The target is a DUF4255 domain-containing protein from Pseudomonadota.

Target sequence: MIDTALAFTRQVLEQYLVLHAQQEAGIAVLNGVVDFSGNMPPKNQNKIVITLVNLEYETNKQYYGGMQADGTQLSRINPSVFFNLDILISACFDSYSEALKLLTASISFFQNNVHFTRENSPTLPAGISALKFEIENSPSLKTHNLWTAMGAKYLPSIIYKIRHVAVQGEQIKSTAPMVANTTGHVQP

Starting minibinder sequence: SAEFVRRVRELLGRVLRSGSANPIAVRILLRLLESDDEDIKGNVASVAKIWGAQDEEARRRAAS

Backbone model:
């Protein structure tokens, strides 16, 4: 679900920028800000770049496994776990004025579309009932530390948190780490 | 590329062994690294670099 949540985010932002900021398809990309060598990837040139920068386990949810009968035997349904995704929206443009223009348009999109539901967004990926976007207010020092950790030069950017992204649990006989974290949430 | 994926996997493996990030989150990223989608792999690499830098800093502080 994390991969489909990111893909959906790119798609809806791009559709907005094409329609309302007179951009061409391909204006929004999912990528890191830099490659492993610290260089800007060529596909980021003159793009809005969406970068996953953190994944947080949701601690405020109560999760229950369940039992399911299938004729002659009973099986356990593993609970889903919920995560919050921190995404960095960066404006990687040659022109600083274009960077600010496209970043501002991206912010406007998310501020007007904070909650995607099945009713208002029929194209939500299967297994996702809703997506919520919250602006992350990052102090200057925290922002500096993030860019230093990425090994990248600062770009005009903003961070959003995608709340409560569900990851479906696996059967108990899988790897021990997944069994150790059976506090996930079950979606009916 | 195979070298790219190997380097990201090694970095996530170090973070997992050190316990500096949530182990479920690390294993989810390792699974996503098996995706055929280069965009998803690039995003996994971004988190791996950030968590790796945080882990290195935490070890440096613990050694002082």
């Amino acid at each position: 679900m994390i991969d489909t949540a990111l893909a959906f985010t790119r798609q809806v932002l791009e559709q907005y920028l094409v329609l309302h900021a007179q951009q061409e398809a391909g204006i929004a990309v999912l990528n890191g800000v830099v490659d492993f060598s610290g260089n800007m990837p060529p596909k980021n040139q003159n793009k809005i770049v969406i970068t996953l920068v953190n994944l947080e386990y949701e601690t405020n949810k109560q999760y229950y496994g369940g039992m399911q009968a299938d004729g002659t035997q009973l099986s356990r349904i593993n609970p889903s776990v919920f995560f919050n995704l921190d995404i960095l929206i960066s404006a990687c443009f040659d022109s600083y004025s274009e960077a600010l223009k496209l970043l501002t348009a991206s912010i406007s999109f998310f501020q007007n579309n904070v909650h995607f539901t099945r009713e208002n967004s029929p194209t939500l990926p299967a297994g996702i009932s809703a997506l919520k976007f919250e602006i992350e207010n990052s102090p200057s020092l925290k922002t500096h530390n993030l860019w230093t950790a990425m090994g990248a030069k600062y770009l005009p950017s903003i961070i959003y948190k995608i709340r409560h992204v569900a990851v479906q649990g696996e059967q108990i006989k899988s790897t021990a780490p997944m069994v150790a974290n059976t506090t996930g949430h079950v979606q009916p | 590329s195979a070298e790219f994926v190997r380097r990201v996997r090694e970095l996530l493996g170090r973070v997992l062994r050190s316990g500096s990030a949530n182990p479920i989150a690390v294993r989810i990223l390792l699974r996503l690294l098996e995706s055929d989608d280069e965009d998803i792999k690039g995003n996994v690499a971004s988190v791996a670099k950030i968590w790796g830098a945080q882990d290195e800093e935490a070890r440096r502080r613990a050694a002082s």

All structures and binding effects here are computed rather than measured, so they may be mistaken.

## Trial 1: Positions 8 and 49

Problem: What happens when the binder takes V to S at position 8, in helix 1, and K to M at position 49, in helix 3?

Solution: The pair is predicted to boost binding, and this design becomes the current lead. K49 hydrogen-bonds to the backbone of target D35 and M150, whereas M49 rests against D35 and keeps the contact with target F36. S8 only grazes F36, which V8 packs against. Methionine's flexible, nonpolar chain may suit that aromatic ring, but neither replacement is tested alone.

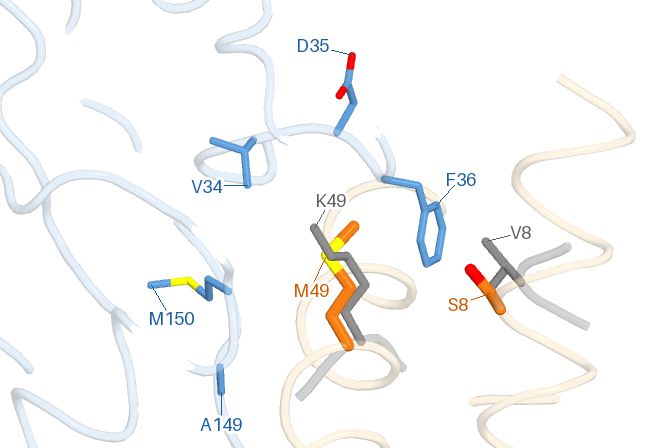
K to M at position 49 and V to S at position 8, with old side chains in gray, new ones in orange, and target residues including D35, F36 and M150 in blue. Each close-up shows one of several predicted models, with close polar atoms joined by dashes; the discussion ignores those that don't recur across predictions.

## Trial 2: Positions 7, 24, 39 and 46

Problem: How does the binder fare with R to F at position 7, I to M at 24, D to Y at 39 and S to Y at 46?

Solution: These replacements are predicted to diminish binding sharply, and the current lead stays. The variant cannot be placed reliably on the target. Tyrosine cannot keep D39's salt bridge to target K43, and a large ring may not fit where S46 skims target G32, V33, T51 and L52.

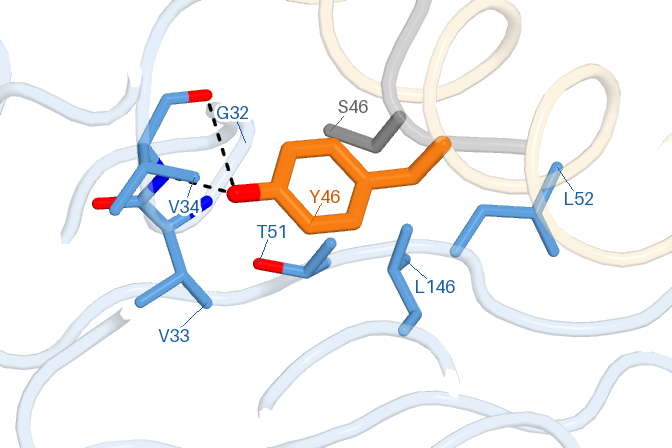
S to Y at position 46, with target G32, V33, T51 and L52.

## Trial 3: Positions 11 and 45

Problem: What follows from L to R at position 11, in helix 1, and A to L at position 45, in helix 3?

Solution: Predicted binding diminishes greatly, so both are dropped. Both positions still touch target F36, and binder N43 gains a contact with target T51, so the contacts alone do not explain the loss. A charge or extra bulk beside the ring may be unwelcome.

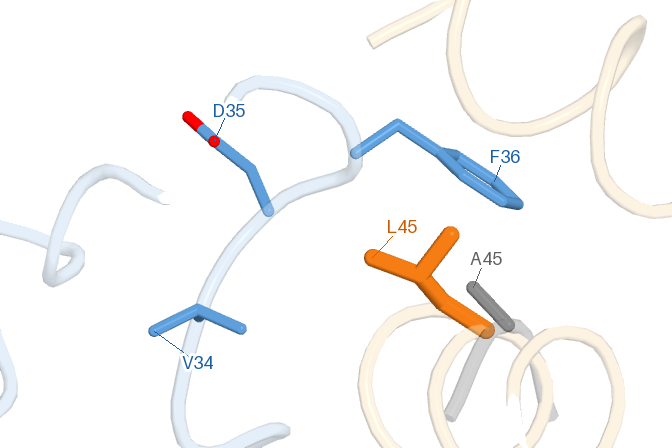
A to L at position 45, with target V34, D35 and F36.

## Trial 4: Positions 8, 24, 28 and 59

Problem: What about S to V at position 8, I to R at 24, I to A at 28 and R to Q at 59?

Solution: Binding is predicted to stay about level, and the current lead is kept. V8 restores packing against target F36, R24 adds a hydrogen bond to its neighbor, target Y57, and A28 still reaches target F83. Position 59 has no lasting contact either way. Meanwhile, binder A45 loses target F36 and M49 loses target D35, so gains and losses may cancel.

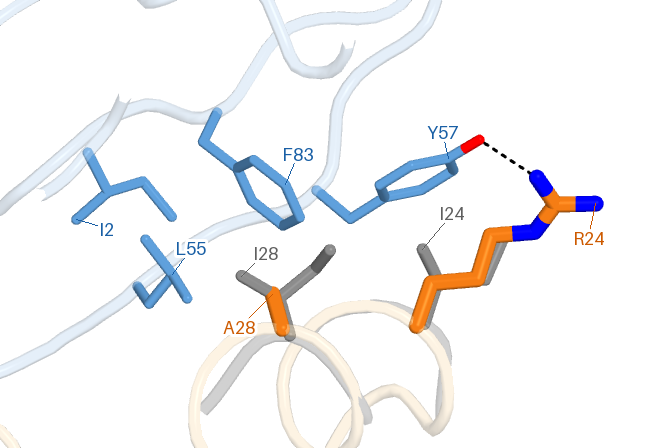
I to A at position 28 and I to R at position 24, with target Y57 and F83.

## Trial 5: Position 11

Problem: What does L to A at position 11, in helix 1, do alone?

Solution: It is predicted to diminish binding and is not kept. L11 lies against target F36, while alanine makes no lasting contact. Binder A45 also loses F36, and M49 loses target D35. Leucine therefore seems both to cover the ring and to help hold its neighbors in place.

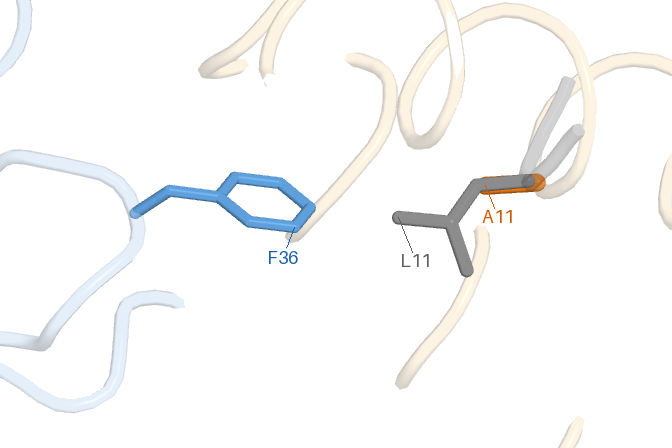
L to A at position 11, with target F36.

## Trial 6: Positions 34, 39, 45 and 47

Problem: What comes of E to Q at position 34, D to Y at 39, A to W at 45 and V to Y at 47?

Solution: The set is predicted to diminish binding severely and is discarded. No dependable bound arrangement emerges. In the current lead, E34 has no stable target contact, D39 pairs with target K43, A45 meets target F36, and V47 sits on target L52 and V53. Three large aromatics along helix 3 may overcrowd this face.

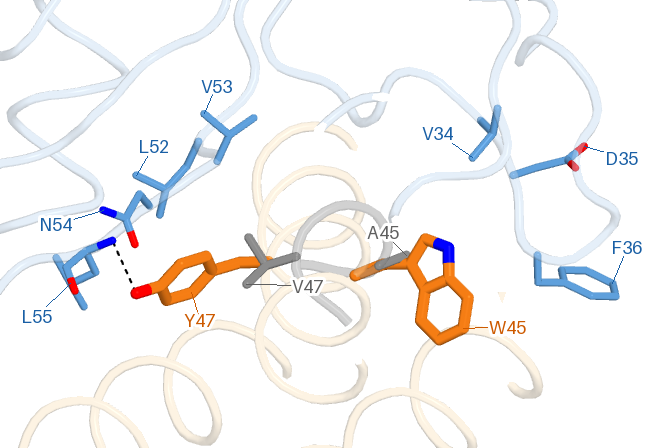
V to Y at position 47 and A to W at position 45, with target F36, L52 and V53.

## Trial 7: Positions 49 and 50

Problem: How does helix 3 take M to E at position 49 and I to E at position 50?

Solution: Predicted binding falls steeply, leaving the current lead in place. The variant's placement is uncertain. M49 normally lies against target D35 and F36, and I50 nestles among target V53, L146, A149 and M150. Glutamates would bring negative charge near an aspartate and into a nonpolar patch, both plausibly costly.

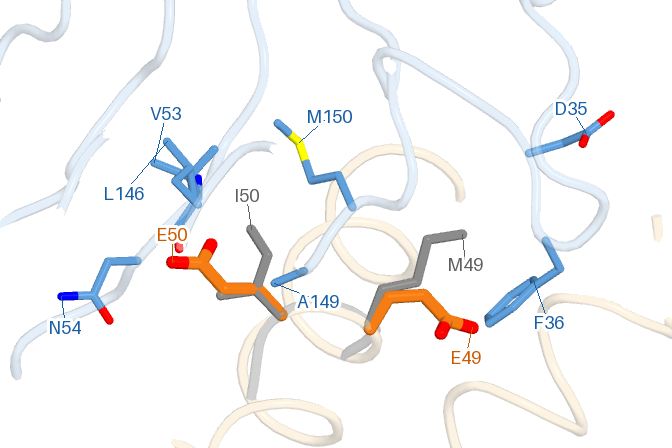
I to E at position 50 and M to E at position 49, overlaid on the current lead's pose, with target D35, F36, V53 and M150.

## Trial 8: Positions 40 and 51

Problem: What is the effect of I to Y at position 40 and W to T at position 51, both in helix 3?

Solution: Together they are predicted to diminish binding greatly, and neither is kept. Y40 retains isoleucine's contacts with target D3 and L6, hydrogen-bonds to the D3 backbone and reaches target L30, which binder D39 releases. T51, however, loses tryptophan's hydrogen bond to target N54 and its packing on target L55. That loss is the likelier cause, though it is not isolated.

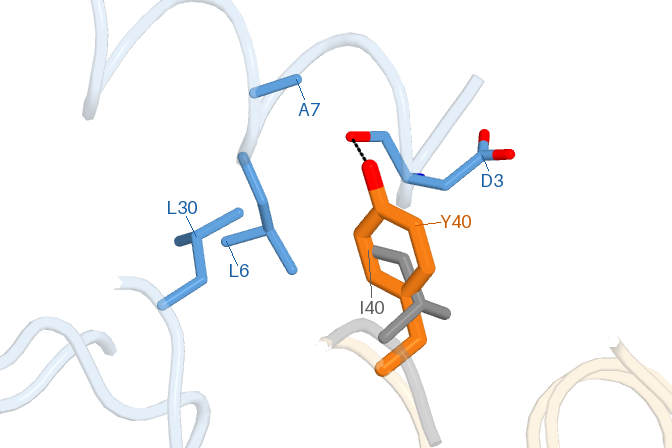
I to Y at position 40, with target D3, L6 and L30.

## Trial 9: Positions 45 and 47

Problem: What if helix 3 carries A to Y at position 45 and V to M at position 47?

Solution: A large drop in binding is predicted, so the current lead stands. M47 adds target N54 to valine's contacts with L52 and V53. Y45 still meets target F36, and binder E3 now touches it too, but binder L11 and M49 both lose the ring. Tyrosine may be displacing side chains that cover it better.

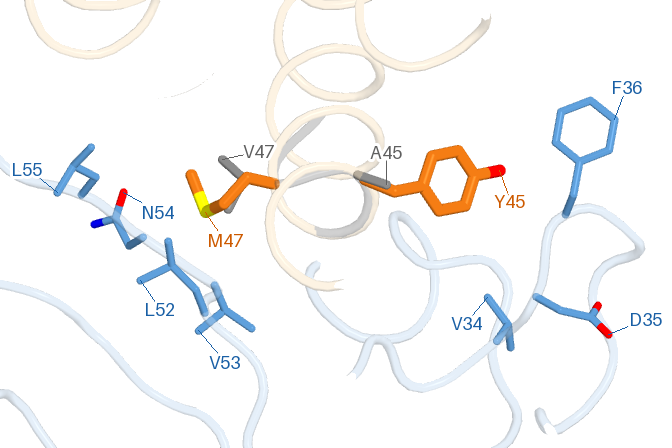
V to M at position 47 and A to Y at position 45, with target F36, L52, V53 and N54.

## Trial 10: Positions 11, 39, 43 and 49

Problem: How do L to I at position 11, D to A at 39, N to K at 43 and M to R at 49 play out?

Solution: They are predicted to diminish binding heavily and are set aside. The new contacts cannot be modelled with confidence. Alanine cannot form the salt bridge to target K43, and lysine is unlikely to reproduce N43's hydrogen bond to the target L52 backbone. L11 and M49 both border target F36, so the blame may be shared.

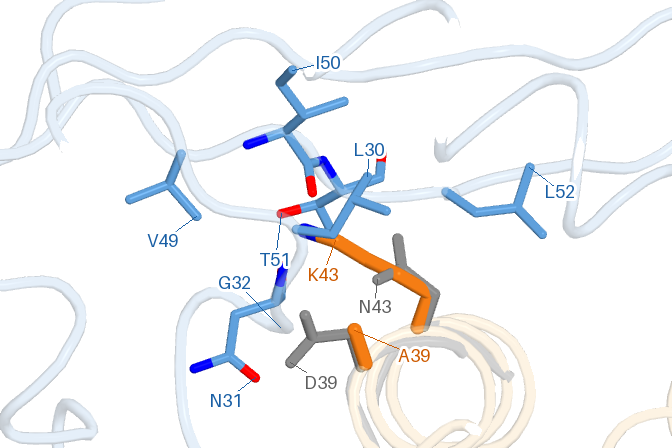
N to K at position 43 and D to A at position 39, overlaid on the current lead's pose, with target L30, T51 and L52.

## Trial 11: Positions 7, 24, 25 and 46

Problem: What results from R to K at position 7, I to E at 24, A to T at 25 and S to T at 46?

Solution: Binding is predicted to diminish, and the current lead remains. K7 and E24 keep their positions' contacts with target F36 and Y57, respectively. T25 touches target Y57 as well as L55, and T46 presses on target T51 and M150, where serine only skims the surface. These added contacts leave the decline unexplained.

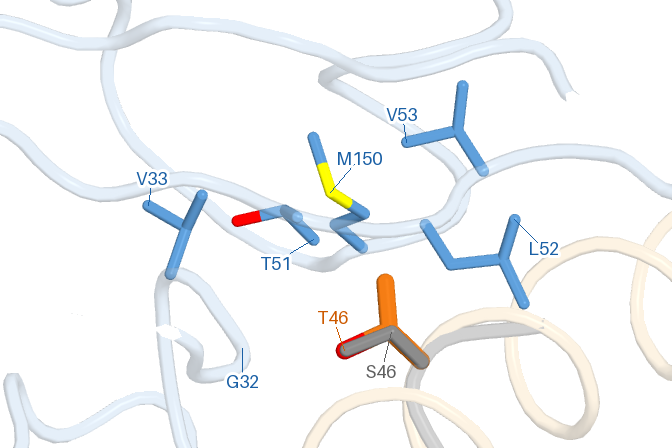
S to T at position 46, with target T51, L52 and M150.

## Trial 12: Position 42

Problem: What does G to A at position 42, in helix 3, change?

Solution: This replacement is predicted to boost binding and joins the current lead. Glycine hardly reaches target G32, whereas alanine's methyl group settles against target N31. It probably fills a small gap, and alanine's greater preference for helices may also steady the binder.

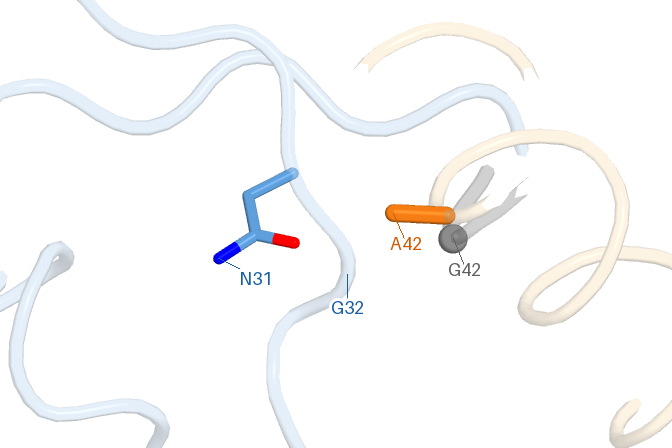
G to A at position 42, with target N31 and G32.

## Trial 13: Positions 4, 37, 53 and 64

Problem: What happens with F to M at position 4, D to S at 37, A to Y at 53 and S to Q at 64?

Solution: A boost in binding is predicted, and all four enter the current lead. In helix 3, Y53 spans target T148 and A149, where alanine reaches only A149. M4 takes over phenylalanine's contact with target F36, while loop positions 37 and 64 make no lasting contact before or after. Tyrosine's wider reach may help, but the credit belongs to the group.

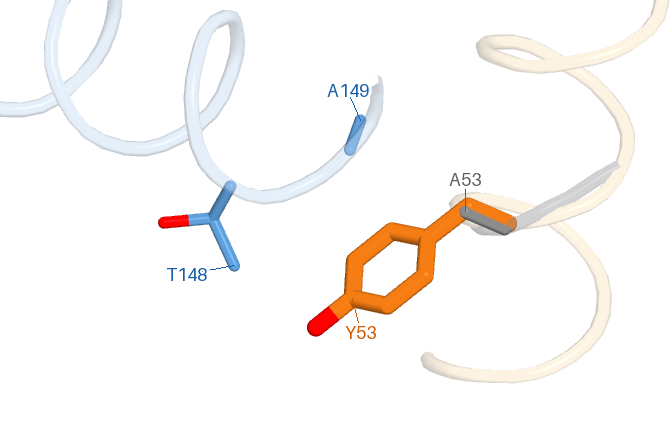
A to Y at position 53, with target T148 and A149.

## Trial 14: Positions 11, 24, 28 and 45

Problem: How does the binder respond to L to F at position 11, I to M at 24, I to F at 28 and A to S at 45?

Solution: The combination is predicted to diminish binding and is dropped. In helix 2, I24 now sits on target F83, while M24 meets target Y57 instead. F28 adds target I2 to F83 and V167. F11 stays on target F36, but S45 only brushes it. A poorer fit around that ring may outweigh the added contact.

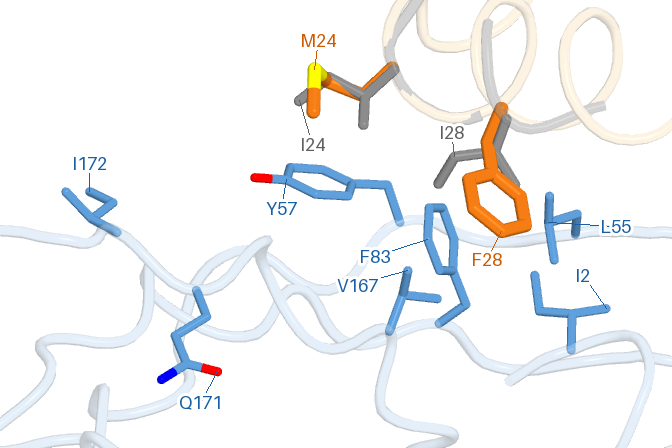
I to F at position 28 and I to M at position 24, with target I2, Y57, F83 and V167.

## Trial 15: Positions 21, 28, 49 and 53

Problem: Where do A to Q at position 21, I to A at 28, M to Q at 49 and Y to A at 53 leave the design?

Solution: Predicted binding is essentially unchanged, so the current lead carries on. A28 loses target V167 but keeps F83, Q49 loses target D35 but keeps F36, and A53 loses target T148 but keeps A149. Loop position 21 has no stable contact either way. The lost contacts appear dispensable here, which cautions against crediting Y53 alone for the earlier gain.

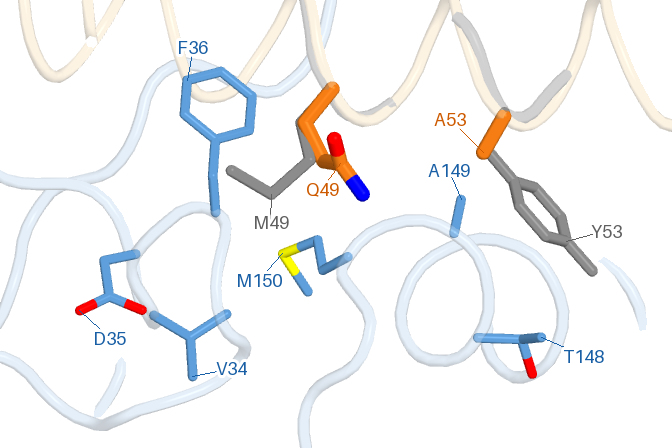
M to Q at position 49 and Y to A at position 53, with target D35, F36, T148 and A149.

## Trial 16: Position 50

Problem: What does I to V at position 50, in helix 3, do?

Solution: Little change in binding is predicted, and isoleucine stays. The shorter valine gives up target V53 and M150 while holding L146 and A149. A nonpolar side chain covering part of this patch seems to be enough.

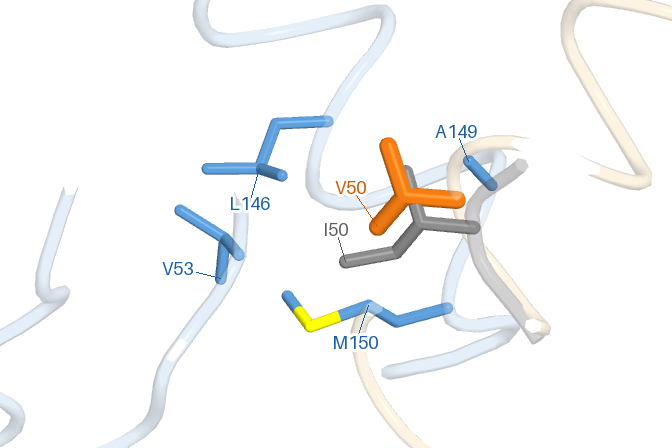
I to V at position 50, with target V53, L146, A149 and M150.

## Trial 17: Position 7

Problem: What follows from R to L at position 7, in helix 1?

Solution: Binding is predicted to hold steady, and the current lead keeps arginine. Both side chains lie against target F36, which suggests that this contact relies on arginine's hydrocarbon stem more than its charge.

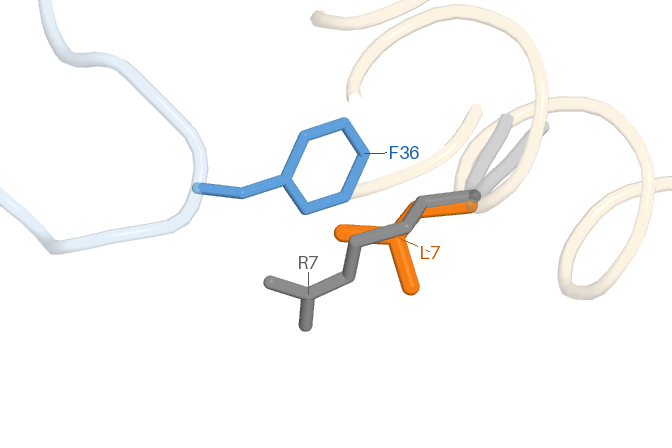
R to L at position 7, with target F36.

## The overall best design

The design from trial 13 ranks best and is predicted to bind far better than the start. It carries M4, S8, S37, A42, M49, Y53 and Q64.

Final sequence: SAEMVRRSRELLGRVLRSGSANPIAVRILLRLLESDSEDIKANVASVAMIWGYQDEEARRRAAQ

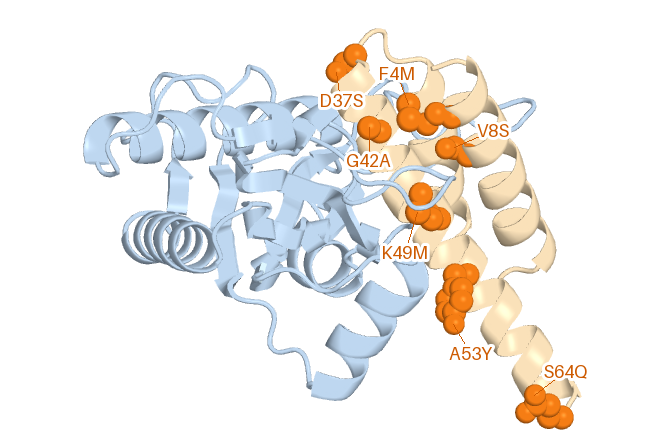
The final complex, with the target in pale blue, the binder in pale orange and side chains that differ from the start as orange spheres.

## What this target wants

The predictions favor a close, largely nonpolar wrap around target F36, made by binder positions 4, 7, 11, 45 and 49. Leucine at 11 has the most direct support, alanine suits 45, and methionine suits 49, with glutamine tolerated in one combination. Position 7 accepts arginine or leucine.

Along helix 3, they favor alanine over glycine at 42, valine at 47, and isoleucine or valine at 50. The best designs also keep D39 paired with target K43, N43 bonded to the target L52 backbone, and W51 against target N54 and L55, although none of these three is tested alone. Helix 2 supplies nonpolar contacts through positions 24, 25, 28, 29 and 32, and there appears to be latitude at 28, as there is at 53 in helix 3.

The predictions argue against shrinking position 11 to alanine. On the less direct evidence of combined replacements, they also disfavor bulky side chains at 45, 46 and 47, glutamates at 49 and 50, and giving up D39, N43 or W51. Extra contacts alone do not reliably boost predicted binding, so a new side chain should fit the available space without dislodging its neighbors.